# Fitting a minibinder to the loops of a gamma-glutamylcyclotransferase

How do you grip a surface built mostly from loops, where greasy side chains sit beside polar groups? A binder has to cover the first without stranding the second, which lose their hydrogen bonds to water when buried. That is the problem at this site on the glutathione-specific gamma-glutamylcyclotransferase from Ahrensia sp. R2A130. Every structure and binding effect here is computed, not measured.

Target sequence: MIERGGESGQTSMTQDQVPADHFWVFGYGSLMWKPGFDYLERQRATMHGVHRSPCIFSWVHRGTVASPGIVMGLDEGGFCEGVAFKVNMNQQREVVDYLRARELVTNVYIEVTREGHLDNGETVPMLCYVADTTHQQYADNLSIDALVAQISGAEGQSGKNEDYILDTVEKMREMEIHDERMEAVAARLSRPG

Starting minibinder: MVEVEIDYNEEYIPEEIKEVVKEAKEYILENAEELWDKYADEVKVIEVEFGDEPEGIKKMKLGFLKDKDGNLVVILLLLDDDIEYAIIYTLSR

In silico complex, binder last:
């Protein structure tokens, strides 16, 4: 199991259990359709106590330093429907190293293990990356109106922030991933002028 | 005296950008007072060149902005195809 920056073999839980032959990774954003690692199984999953939201500043891809964009993070509260990837334990080091290099360089995310509910009815621990609400890249305290205004006005080297948000919602629809908050944001961004 | 705090995890820096991040850190530490005097009161971006250009990195910039506590936030911005690296240094006086 993965805990606190990647030391897995030190918990008392490991002495009382048959060693697992797999672990689960939870994706809530682009990881859902572009994981970047091999996996045994993929299925929809729900994680409680967190929700997907545009809550991480973007200064190059979807905004500028002067007019930042906002991209997805996993914020506290509510629930999140996403995708769980079953990964062979013999790949754990490689996959976890990849995810840490992808997610933990800037310290805006925290690596945690949380319970997730698979569509098949099982509840399993899942590795995921949640927003650090104390980090300067965390876009704290925006009302839904302020969030929409920030997104609609921001553009970076990869294009408009609103296109990023709308494209993400379209991918979620294609994958049958439901998110009322993101649908509400998309509806606000799609209004005429 | 300007103090510099890093807000990134050196352990997880990808190999292809390690040299750039190291050189940026050294530059910011060595020039903290000058950077503060020059940029503390404005939002600005400058093009920069640290180390040999890493394979896959398209742009290197330093961004400057003031946080709500009056600190100067210096951001090394590196653009990879799929990943935006924002390497943050907070300067305080």
């Amino acid at each position: 199991m993965i805990e606190r920056g990647g030391e897995s073999g030190q918990t008392s839980m490991t002495q009382d259990q048959v060693p697992a032959d797999h672990f689960w990774v939870f994706g809530y954003g682009s990881l859902m359709w572009k994981p970047g690692f091999d996996y045994l199984e993929r299925q929809r999953a729900t994680m409680h106590g967190v929700h997907r939201s545009p809550c991480i500043f973007s200064w190059v891809h979807r905004g500028t330093v002067a007019s930042p964009g906002i991209v997805m993070g996993l914020d506290e509260g509510g629930f999140c429907e996403g995708v769980a990837f079953k990964v062979n334990m013999n790949q754990q080091r490689e996959v976890v190293d990849y995810l840490r290099a992808r997610e933990l360089v800037t310290n805006v995310y925290i690596e945690v293990t949380r319970e997730g509910h698979l569509d098949n009815g099982e509840t399993v621990p899942m590795l995921c990356y949640v927003a650090d609400t104390t980090h300067q890249q965390y876009a704290d305290n925006l009302s839904i109106d302020a969030l929409v205004a920030q997104i609609s006005g921001a553009e970076g080297q990869s294009g408009k922030n609103e296109d990023y948000i709308l494209d993400t919602v379209e991918k979620m629809r294609e994958m049958e991933i439901h998110d009322e908050r993101m649908e509400a944001v998309a509806a606000r961004l799609s209004r005429p002028g | 005296m300007v103090e510099v705090e890093i807000d990134y995890n050196e352990e997880y820096i990808p190999e292809e950008i390690k040299e750039v991040v190291k050189e940026a850190k050294e530059y910011i530490l060595e020039n903290a007072e000058e950077l503060w005097d020059k940029y503390a009161d404005e939002v600005k971006v400058i093009e920069v060149e640290f180390g040999d250009e890493p394979e896959g990195i398209k742009k290197m910039k330093l961004g400057f902005l003031k946080d709500k506590d009056g600190n100067l936030v210096v951001i090394l911005l590196l653009l990879d195809d799929d990943i935006e690296y924002a390497i943050i240094y907070t300067l305080s006086r």

All swaps are in the 93-residue binder. Each mutant is built from and compared with the reference, the best design so far.

## The target's Trp59 loop

What does K61I + V73A + I75G + D82F do?

Result: It scores far below the reference, with no reliable pose. Binder Ile75 lay against target Trp59, and Asp82 formed a salt bridge with target Lys34. Glycine and phenylalanine cannot do those respective jobs, though no single swap can be blamed.

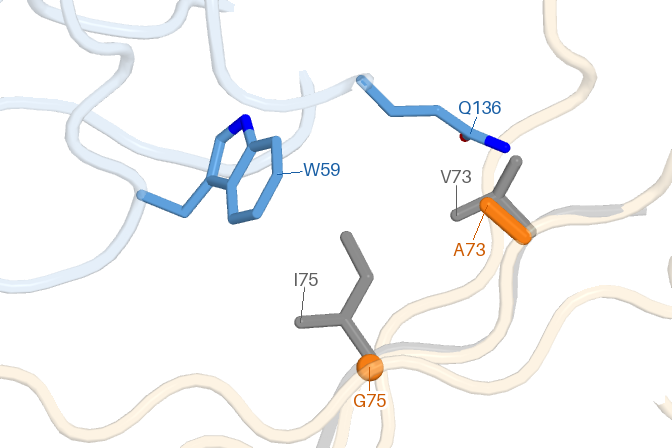
V73A and I75G near target Trp59 and Gln136, overlaid on the reference pose, with old side chains gray, new ones orange and target residues blue. Only one of the repeated predictions is pictured each time, with dashes for its possible hydrogen bonds; only those that persist from model to model count as bonds in the text.

How does N9F + E84Y fare?

Result: The calculation strongly disfavors it and settles on no pose. Binder Glu84 hydrogen-bonded to target Ser58 and the backbone of Trp59 and Val60, an arrangement tyrosine probably cannot copy. Binder Asn9 bonded backbone to backbone with target Val105, so its side chain's role is less clear.

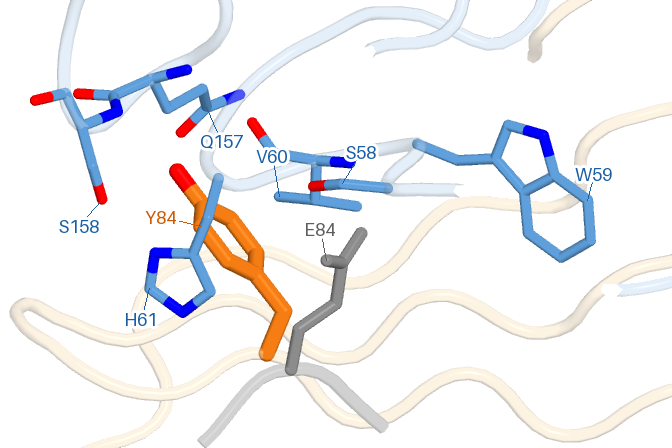
E84Y, overlaid on the reference pose, beside target Ser58 to His61.

What about F64N + V73W + L79E + E84L?

Result: This mutant ranks far lower, and its placement is uncertain. Leucine lacks binder Glu84's hydrogen-bonding oxygens, while L79E puts charge where leucine touched target Val60, His61 and Gln157. Either could be costly.

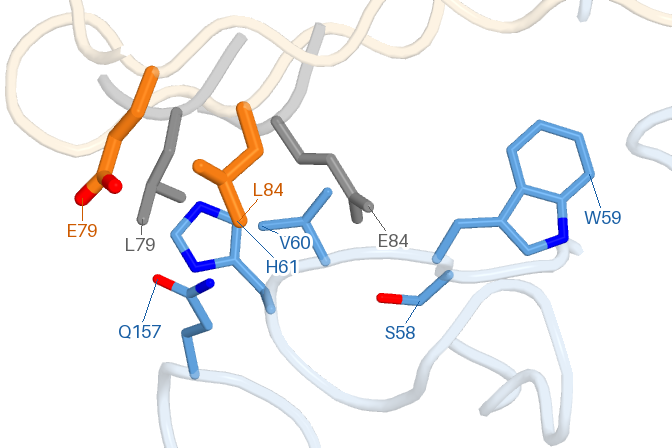
E84L and L79E, overlaid on the reference pose, near target Ser58 to His61 and Gln157.

And F64M + E84Y?

Result: The pair is predicted to weaken binding, and no dependable pose emerges. Binder Phe64 only grazed target Val65, so losing Glu84 is the likelier cause.

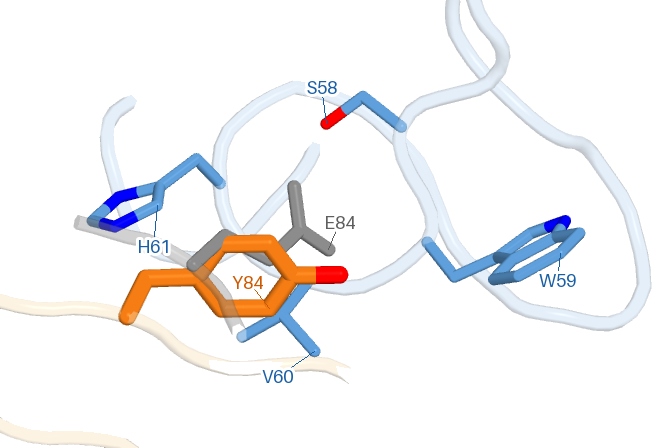
E84Y, overlaid on the reference pose, against target Ser58 to His61.

## Around the target's Leu104 and Val60

Where does D7T + Y12D + I83H land?

Result: It falls far below the reference and has no convincing pose. Binder Asp7 hydrogen-bonded to target His135, and Tyr12 rested on target Arg100 and Leu104. Aspartate may complement arginine, but offers leucine little.

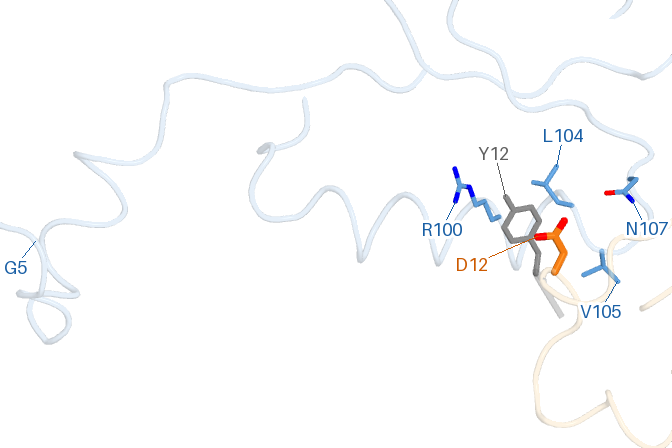
Y12D near target Arg100, Leu104 and Val105.

What happens with L77I + D80E + D82E?

Result: The ranking is essentially unchanged, and the reference stays. Binder Ile77 meets target Val60 as leucine did. Residue 80 loses a faint touch on target His61, and residue 82 trades its salt bridge with target Lys34 for one. That bridge appears dispensable.

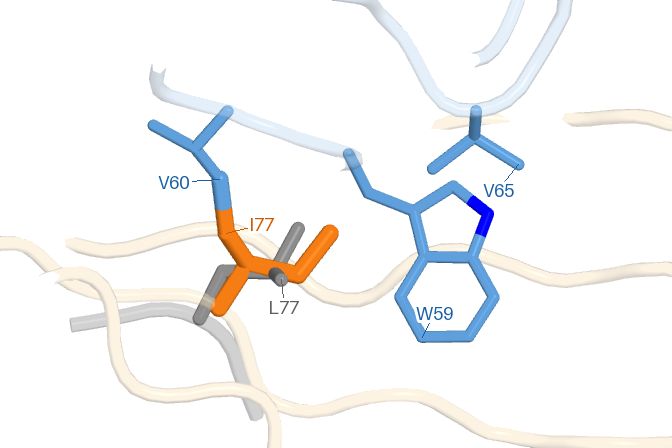
L77I with target Trp59, Val60 and Val65.

How does the model judge Y12H + G63A + I75L?

Result: It is much less likely to bind, by the model, which cannot place it with confidence. Histidine offers target Leu104 a smaller, more polar ring than tyrosine, and I75L reshapes a side chain touching target Trp59. Their effects cannot be separated.

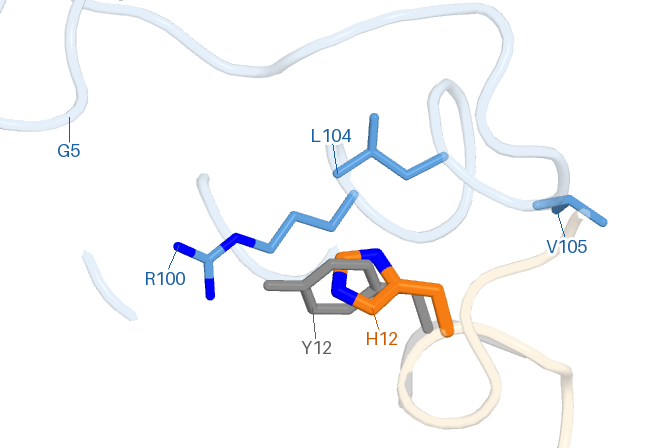
Y12H near target Arg100, Leu104 and Val105.

What comes of I87F + I88V?

Result: The calculation strongly favors it, making it the new reference. Binder Phe87 lies against target Val105, which isoleucine scarcely reached. Val88 keeps target Trp59 and adds His135 and Gln136. Binder Tyr8 now meets target Thr106, and Asp7's hydrogen bond to target His135 becomes a backbone one. Broader packing plausibly explains the gain.

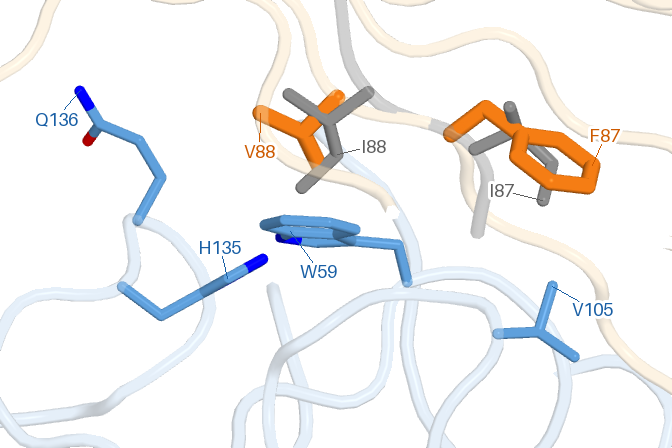
I87F and I88V with target Trp59, Val105, His135 and Gln136.

## The target's Gln136 and Gln157 flanks

How does Y12R + V73D + T90N compare?

Result: It scores far below the reference, without a trustworthy pose. Binder Tyr12 covered target Arg100, Leu104 and Val105, and arginine there may repel Arg100. The other swaps alter binder Val73's packing and Thr90's hydrogen bond, both with target Gln136.

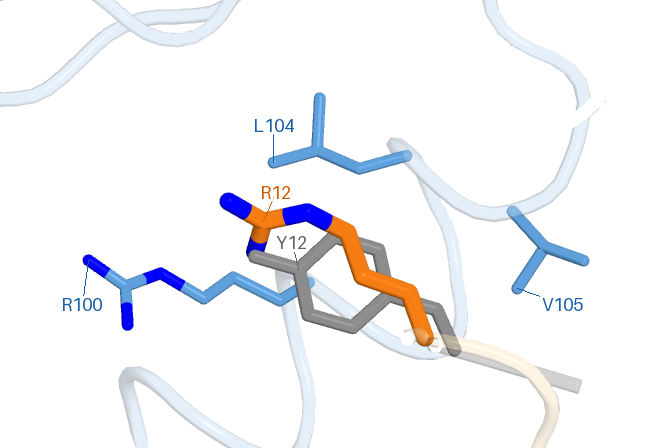
Y12R beside target Arg100, Leu104 and Val105.

What does K59S + L65M + I83G bring?

Result: It ranks far higher and takes over as the reference. Binder Ser59 hydrogen-bonds to target Gln157, where lysine made no lasting contact, and binder Lys61 and Leu79 also engage that glutamine. Flexible Met65 reaches target Trp59 as well as Val65, and binder Tyr85 gains target Val105. These additions seem to outweigh the loss of binder residue 83's backbone bond to target His61 and Val88's contact with target Trp59.

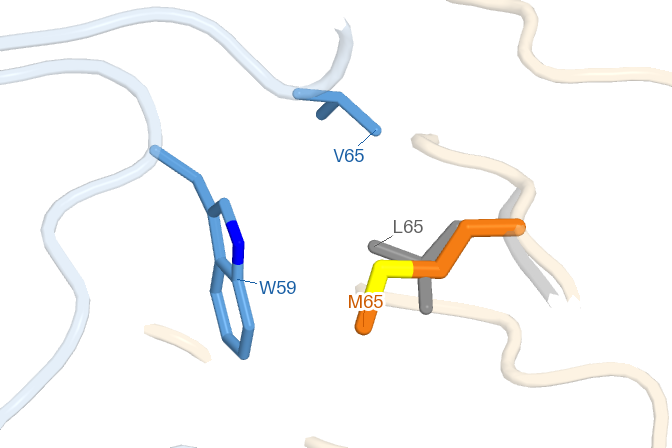
L65M with target Trp59 and Val65.

And V73L + I75V + L79V?

Result: The calculation disfavors it. Binder residues 73 and 75 keep their partners, target Gln136 and Trp59, but the shorter Val79 holds only target Val60, losing His61 and Gln157. Binder Lys61's bond to target Gln157 also goes. Despite new contacts elsewhere, this suggests position 79 needs leucine's reach.

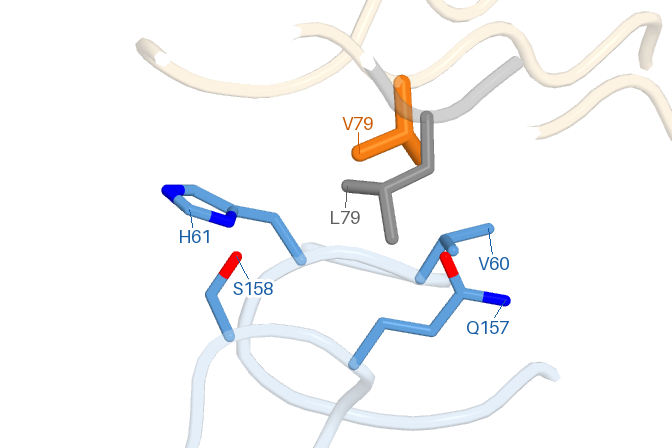
L79V near target Val60, His61 and Gln157.

## The target's Val105 loop and Ser58

What is the effect of D7E + F87Y?

Result: These conservative swaps are predicted to weaken binding greatly. Binder Tyr87 still touches target Val105, but residue 7 exchanges its hydrogen bond to target Asn107 for a backbone bond with His135. Binder Asn9 loses its backbone pairing with target Val105, so the binder's loop may have shifted.

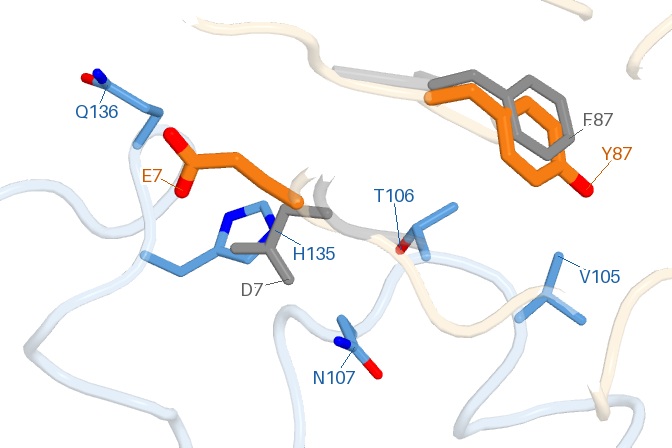
D7E and F87Y with target Val105 to Asn107, His135 and Gln136.

Where does D7V + E84T rank?

Result: It ranks far lower. Binder Val7 makes a backbone bond with target Asn107 and touches His135. Thr84 hydrogen-bonds to target His61 but seems too short for glutamate's bonds to Ser58 and the loop backbone. The binder's hydrogen bonds from Ser59 and Lys61 to target Gln157, and from Asp67 to target Gln136, also vanish.

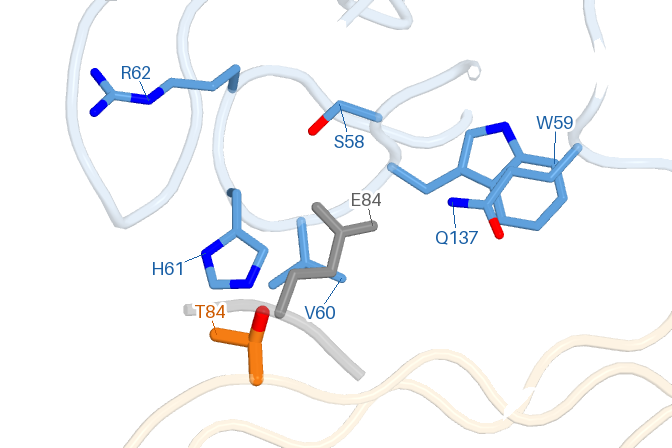
E84T beside target Ser58 to Arg62.

What about S59G + G63K + F87L?

Result: The mutant scores far below the reference and finds no secure pose. Glycine removes the hydroxyl binder Ser59 offered target Gln157, and leucine replaces the ring on target Val105. Lysine at binder position 63 might also crowd target Val65.

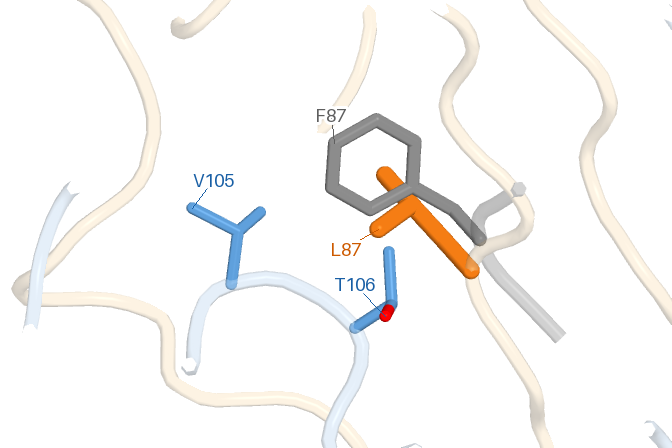
F87L near target Val105 and Thr106.

How does K61R + F64Y + E84T + V88I do?

Result: By the model it is far less likely to bind, and its pose is unresolved. Binder Lys61's bond to target Gln157 and Val88's packing on target Gln136 may suffer. Every mutant lacking Glu84 has ranked lower, although none changed it alone.

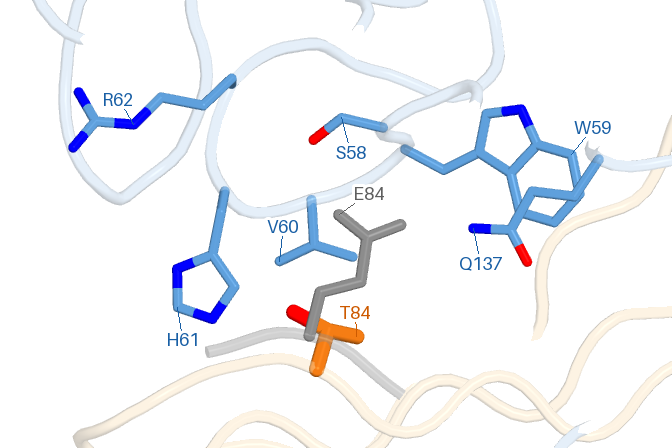
E84T near target Ser58 to Arg62.

## Around the target's Val65

What follows from V43D + G56T + A86V?

Result: The calculation strongly disfavors it. Binder Asp43 abandons valine's contacts with target Val65 and Ala66, a poor match for a charge. Val86 keeps target Trp59 and adds Thr106, but its bulk may displace neighbors: binder Tyr8, Lys61 and Glu84 lose their links to target Thr106, Gln157 and Ser58, respectively. Binder residue 56 stays out of contact.

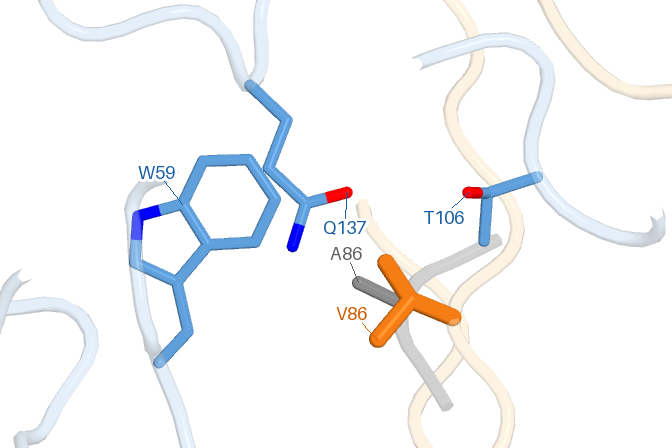
A86V with target Trp59, Thr106 and Gln137.

How does N9L + G63K + F64Q + A86N score?

Result: It scores far below the reference, with no pose to rely on. Asparagine brings polarity and bulk where binder Ala86 met target Trp59, and N9L alters the residue paired with target Val105. Binder Gly63 sat near target Val65, and every mutant enlarging it has lacked a reliable pose, hinting at limited room.

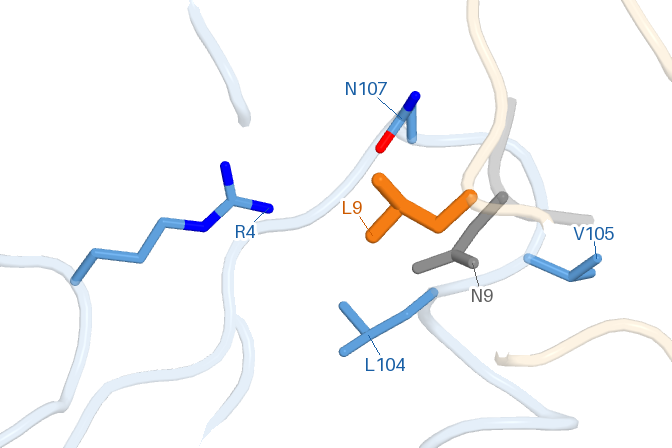
N9L near target Leu104, Val105 and Asn107.

And K38E + V43P + K44M + F64Q?

Result: It is predicted to strengthen binding and becomes the reference. Binder Pro43 keeps a nonpolar contact with target Val65 but loses Ala66. Met44 and Gln64 only brush target Val65, binder Met65 lets go of it, and Glu38 makes no lasting contact. The contacts do not explain this gain.

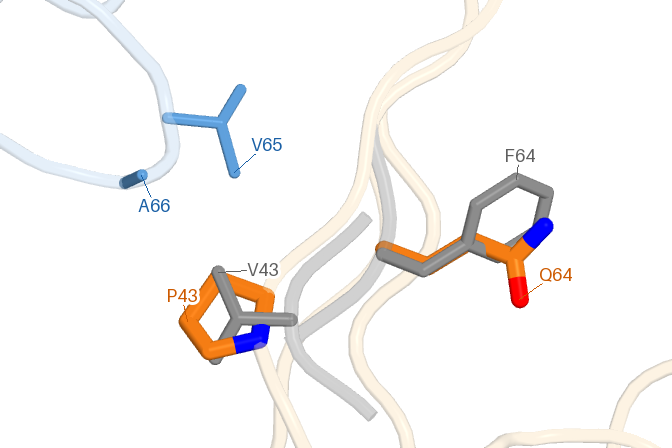
V43P and F64Q with target Val65 and Ala66.

## What this target wants

The best design combines I87F + I88V, K59S + L65M + I83G and K38E + V43P + K44M + F64Q. It ranks far above the start, with a confidently predicted interface.

Final sequence: MVEVEIDYNEEYIPEEIKEVVKEAKEYILENAEELWDEYADEPMVIEVEFGDEPEGIKSMKLGQMKDKDGNLVVILLLLDDDGEYAFVYTLSR

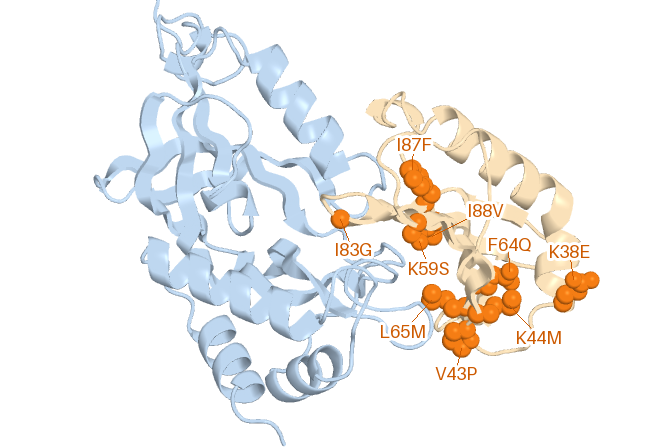
The final complex, with the target pale blue, the binder pale orange and side chains that differ from the start as orange spheres.

The predictions favor a glutamate at binder position 84, bonded to target Ser58 and the backbone of Trp59 to His61. Around it they favor nonpolar cover: binder Met65, Ile75, Leu77 and a small Ala86 on target Trp59, Leu79 on target Val60 and His61, and Pro43 and Val45 on target Val65.

The target's Leu104 to Thr106 stretch suits aromatic rings, supplied by binder Tyr8, Tyr12, Tyr85 and Phe87, alongside Asn9's backbone pairing. Polar partners complete the edges: binder Asp7 for target Asn107, Ser59 and Lys61 for target Gln157, and Asp67 and Thr90 for target Gln136, where binder Val73 and Val88 also pack.

Because swaps always came in groups, the cautions are inferences. The predictions argue against replacing binder Glu84 or Tyr12, shortening Leu79, enlarging Gly63 or Ala86, and putting charge against the target's exposed valines.